The target, subunit F of a bacterial V-type ATP synthase: MKLAIIGERDFIWGFKGVGFSIFPVSDSSQVARALDAIGKGDYSLVYITETFAKAFLEKIDEVSKMAKVDITIIPGIQEKKLGLEKLRKIAIRAVGADIFSESQGVG

The starting design, a 66-residue minibinder: SPLAKEIQKLILEEAARELDRLANEVLPDPEDREEFRRAFREAQREGDIAVAGAILNILYYVRRHQ

The binder's first helix lay against target strand residues Leu45, Tyr47 and Thr72. Its second followed the target helix bearing Lys86, Leu87, Ile90 and Arg93, and its third ran from target Phe15 and Ile74 toward Val95 and Phe100. All complexes were computer models, so every binding outcome is a prediction rather than a measurement.

The first candidate carried Phe36Leu in the binder's second helix, where phenylalanine rested against target Leu87 and Ile90. It was predicted to impair binding and was dropped. Leucine kept both partners, and binder Gln66 gained a hydrogen bond to the backbone of target Ala94. The contacts did not explain the loss, though the larger ring may have covered this nonpolar patch better.

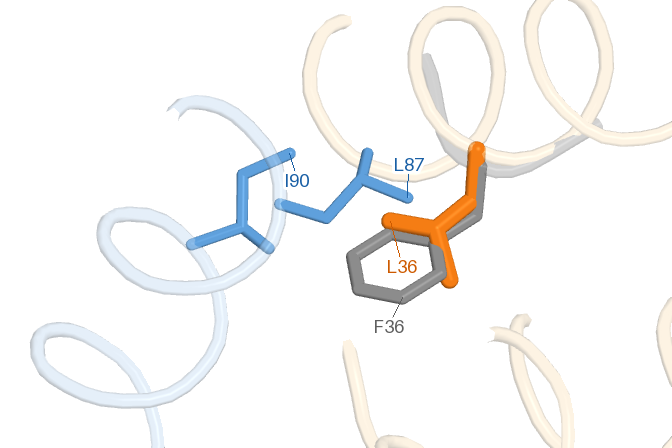
Phe36Leu beside target Leu87 and Ile90, with the old side chain gray, the new one orange and target residues blue. Dashes in these pictures mark polar contacts in a single prediction; the description keeps to bonds found in a majority of the models.

Gly47Gln and Ile49Leu were tried together. The binder's loop glycine had no lasting target contact, while Ile49, in the third helix, touched target Phe15 and Ile74. The pair was predicted to improve binding and became the running best. Gln47 also stayed free of the target, whereas Leu49 added target Tyr47, and binder Ala50 met target Gly76. Leucine may have fitted this hydrophobic pocket better, but neither substitution was tested alone.

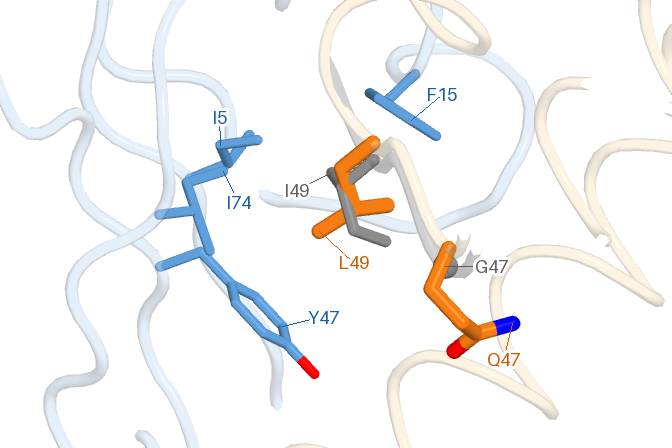
Ile49Leu, made with Gly47Gln, near target Ile5, Phe15, Tyr47 and Ile74.

Leu56Ile altered a third-helix residue lying over target Gly14. Predicted binding was essentially unchanged, and leucine stayed. Isoleucine kept the contact, suggesting that either nonpolar shape could cover the backbone that glycine leaves exposed.

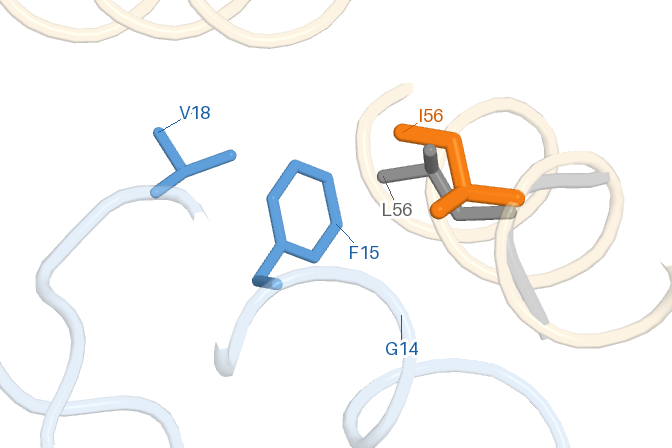
Leu56Ile near target Gly14, Phe15 and Val18.

Leu56Asp placed a charge at the same spot over target Gly14. This was predicted to impair binding and was set aside. Aspartate made no stable contact, and binder Tyr60 also lost Gly14. A short carboxylate, costly to strip of water, probably made a poor cover for this surface.

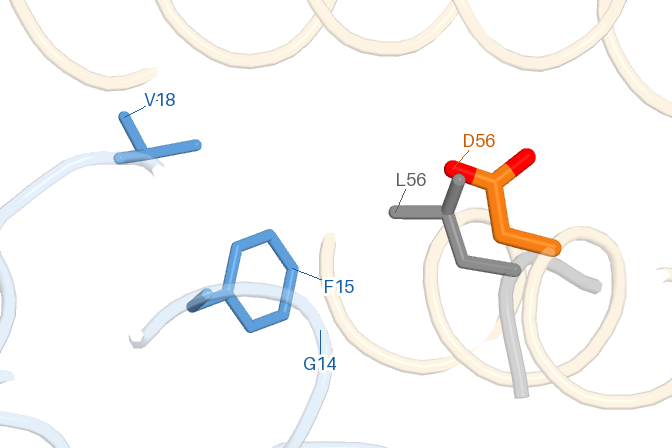
Leu56Asp near target Gly14, Phe15 and Val18.

Ile58Val shortened a third-helix side chain that leaned on target Arg88 and Phe100. With no appreciable change in predicted binding, the running best stood. Valine only grazed those residues, Leu87 and Ala91, so close packing here seemed to matter little, or was offset by a backbone hydrogen bond gained between binder Ala54 and target Phe11.

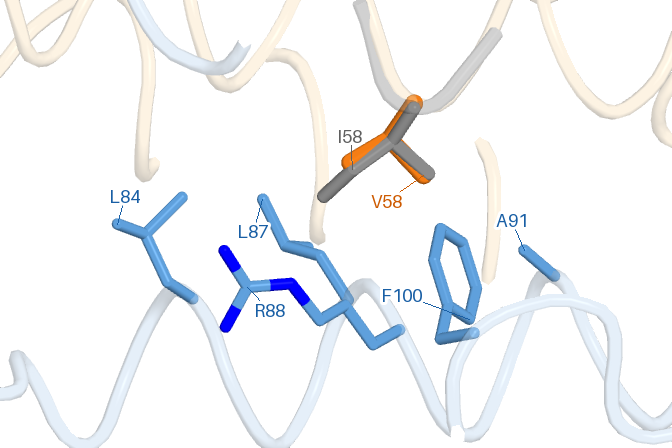
Ile58Val among target Leu87, Arg88, Ala91 and Phe100.

Another candidate combined Ile11Val and Arg64Lys. In the first helix, Ile11 touched target Leu3, Phe15, Phe20 and Tyr47; in the third, Arg64 sat near the like charge of target Arg9. Binding was predicted to stay about the same, and neither was kept. Val11 retained only the phenylalanines, and Lys64 had no regular partner. Lost packing and eased repulsion may have cancelled, but the effects were not separated.

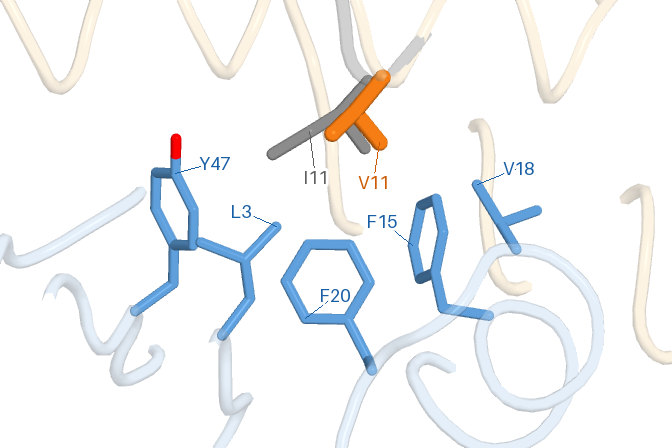
Ile11Val near target Leu3, Phe15, Phe20 and Tyr47.

Glu35Ser removed a second-helix glutamate that lay against target Ile90 and formed a salt bridge with Lys86. The prediction hardly moved, and glutamate was retained. Serine merely brushed target Leu87 and Ile90. The bridge apparently added little, as often happens when water competes for both charges.

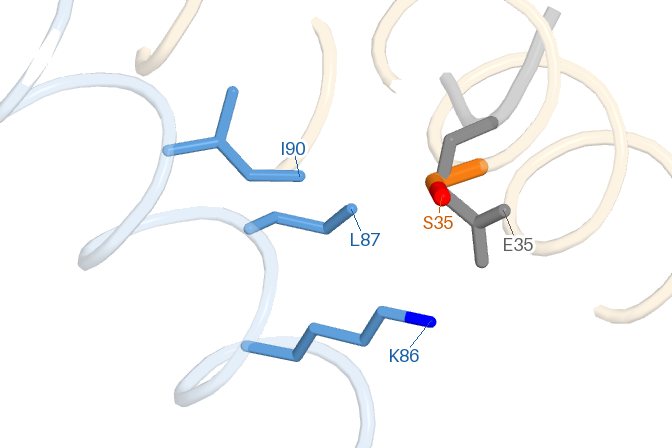
Glu35Ser near target Lys86, Leu87 and Ile90.

Val51Gly deleted a third-helix side chain that touched target Lys81. It was predicted to improve binding, giving a new running best. Glycine made only light contact with target Ile77 and Leu82, but binder Glu42 now met Leu82 and binder Leu49 reached target Ile5. Removing bulk may have let the surfaces settle together, despite bringing binder Arg38 near the like charge of target Lys86.

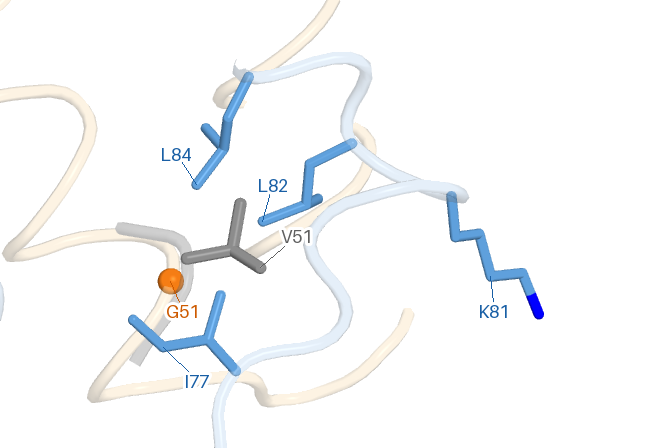
Val51Gly near target Ile77, Lys81, Leu82 and Leu84.

Ser1Asn changed the binder's N-terminal residue, which hydrogen-bonded to target Asp70. The candidate was predicted to impair binding and was discarded. Asparagine still bonded to Asp70, and binder Arg38 left target Lys86 for the backbone of Leu82, so the contacts offered no clear reason.

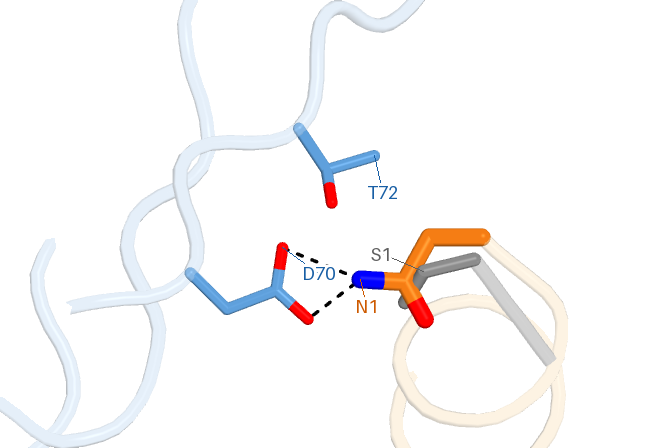
Ser1Asn beside target Asp70 and Thr72.

Leu49Phe put a ring in the pocket where binder Leu49 touched target Ile5, Phe15, Tyr47 and Ile74. It was predicted to impair binding, so leucine remained. Phenylalanine gained target Phe20 but lost Ile5. Although hydrophobic, the rigid ring may have been the wrong shape to sit as leucine did.

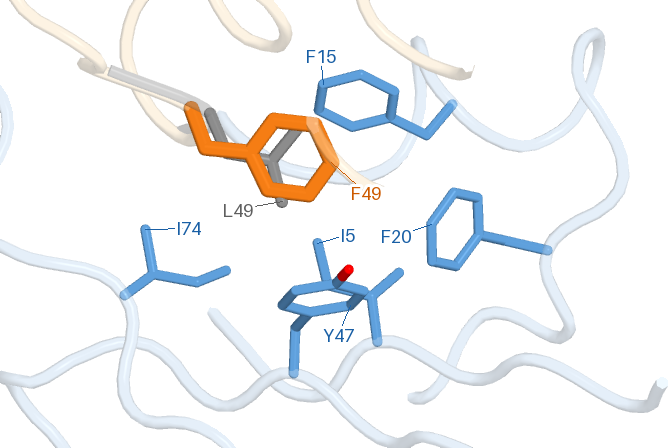
Leu49Phe among target Ile5, Phe15, Phe20, Tyr47 and Ile74.

Leu49Thr offered the same pocket a small, partly polar side chain. This substitution was predicted to impair binding and was not adopted. Threonine held target Phe15 and Ile74 but missed Ile5 and Tyr47, probably leaving space unfilled and a hydroxyl in oily surroundings.

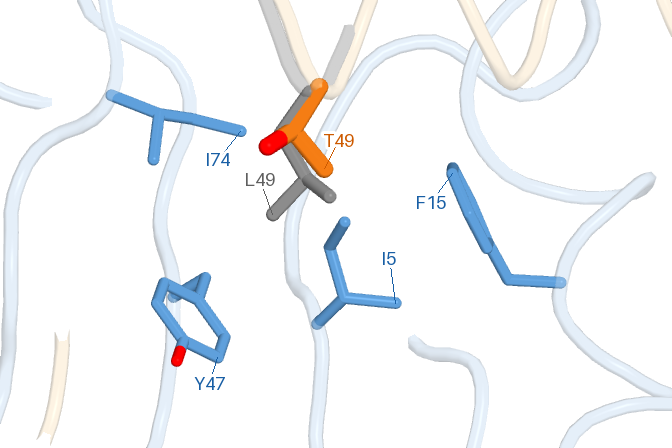
Leu49Thr among target Ile5, Phe15, Tyr47 and Ile74.

Leu49Gln replaced that leucine's nonpolar tip with an amide. It was predicted to impair binding severely and was rejected. Glutamine touched only target Tyr47 and Ile74, while binder Ala4 lost its packing on target Leu45 and Thr72 and its backbone hydrogen bond with Tyr47. A polar group in the pocket seemed to unsettle the first helix as well.

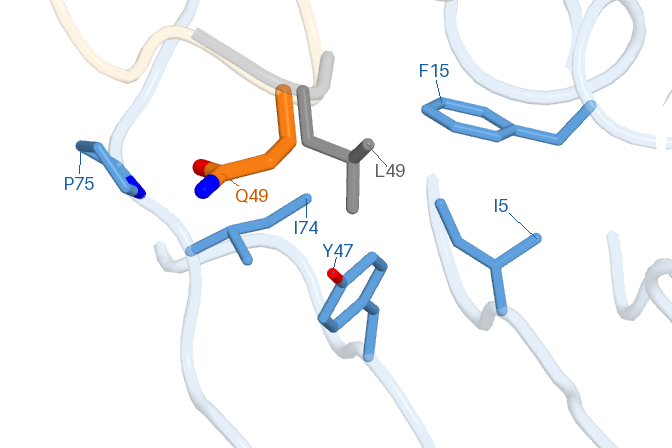
Leu49Gln near target Ile5, Phe15, Tyr47, Ile74 and Pro75.

Leu49Lys, in the same pocket, was paired with Val62Ile, where the third-helix valine rested on target Ala91 and Val95. Together they were predicted to impair binding, and both were dropped. Ile62 kept valine's partners, but Lys49 lost target Ile5 and Phe15, and binder Ala4 came loose as it had with glutamine. The charge was the likelier cause, although the pairing left that unproven.

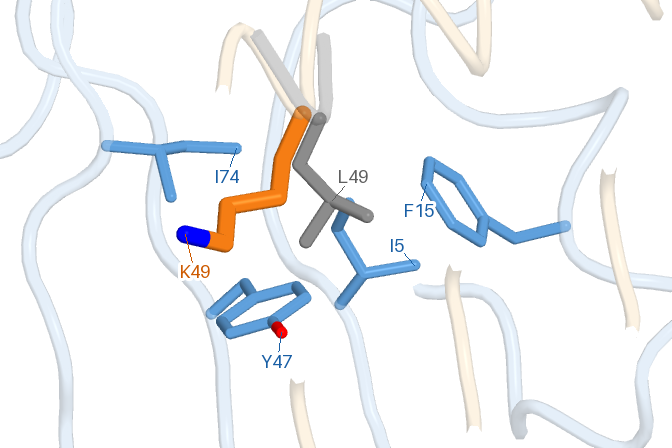
Leu49Lys near target Ile5, Phe15, Tyr47 and Ile74.

Tyr61Met exchanged a third-helix ring lying on target Phe100 for a flexible chain. Predicted binding was much the same, and tyrosine stayed. Methionine touched both Ile99 and Phe100 of the target, suggesting that nonpolar contact sufficed without an aromatic ring.

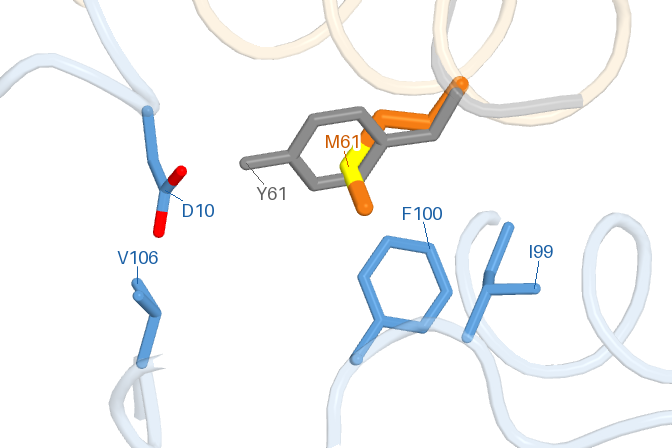
Tyr61Met near target Asp10, Ile99, Phe100 and Val106.

Gln8Ala trimmed a first-helix residue that packed against target Tyr47 and shared a backbone hydrogen bond with it. This was predicted to improve binding and was carried into the running best. Alanine kept the hydrogen bond and gave up the packing, while binder Leu49 lost target Ile5. The contacts did not account for the gain; alanine's preference for helices, or relief of crowding, may have helped.

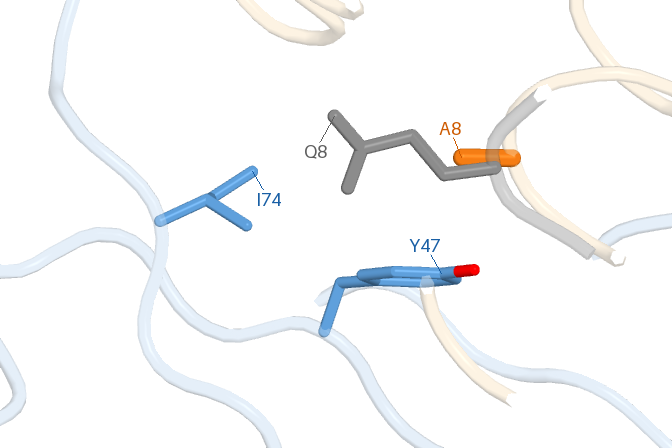
Gln8Ala beside target Tyr47 and Ile74.

Asp32Gln neutralized a second-helix residue that touched target Ile90 and formed a salt bridge with Arg93. The substitution was predicted to impair binding sharply, and aspartate was kept. Glutamine instead bonded to the backbone of Arg93 and touched target Ala94. Binder Glu35 switched from target Lys86 to Arg93, and binder Phe36 from target Leu87 to Ala94. The helix appeared to have slid, suggesting that the original bridge held it in register.

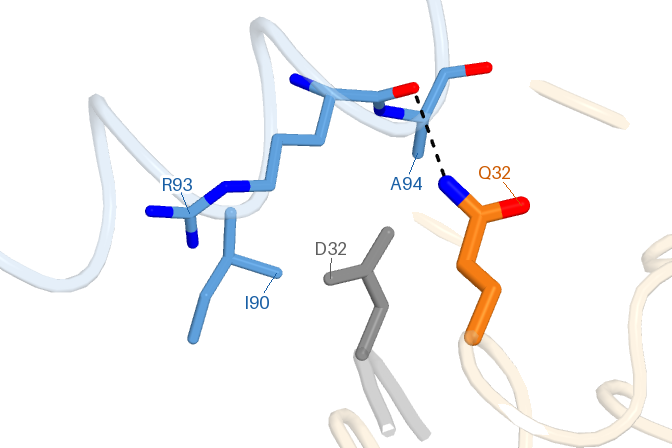
Asp32Gln near target Ile90, Arg93 and Ala94.

His65Ser shrank a residue at the end of the third helix that touched target Val95 and Ile99. Binding was predicted to be about equal, leaving the running best in place. Serine kept only Val95, so the peripheral Ile99 contact seemed dispensable.

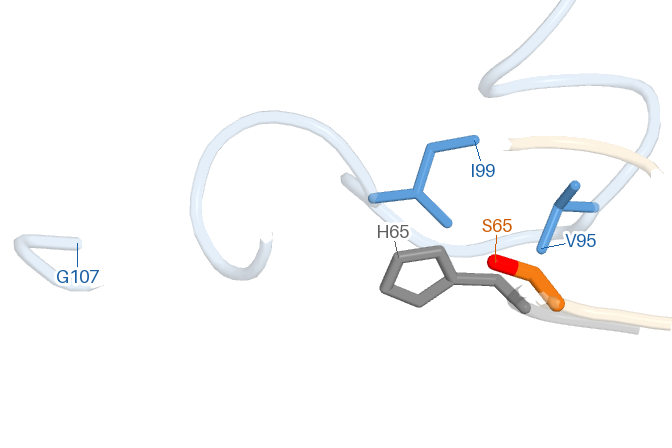
His65Ser near target Val95, Ile99 and Gly107.

The best design overall carried Gln8Ala, Gly47Gln, Ile49Leu and Val51Gly. It was predicted to improve binding greatly over the start, with a confidently modelled interface.

Its sequence: SPLAKEIAKLILEEAARELDRLANEVLPDPEDREEFRRAFREAQREQDLAGAGAILNILYYVRRHQ

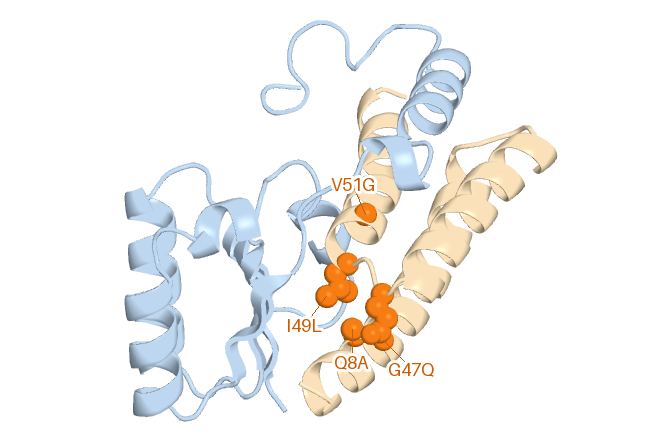
The whole final complex, with the target pale blue, the binder pale orange and side chains that differ from the start as orange spheres.

Taken together, the predictions favored a medium-sized aliphatic residue at binder position 49, with leucine against target Phe15, Tyr47 and Ile74. They also favored aspartate at binder position 32 opposite target Arg93, phenylalanine at 36 over Leu87 and Ile90, and a nonpolar side chain at 56 over Gly14. Small residues were preferred at binder positions 8 and 51, and serine over asparagine at 1, while 35, 58, 61 and 65 tolerated the substitutions tried. The changes to avoid, by these predictions, were a polar group or a phenyl ring at 49, a negative charge at 56 and loss of the charge at 32.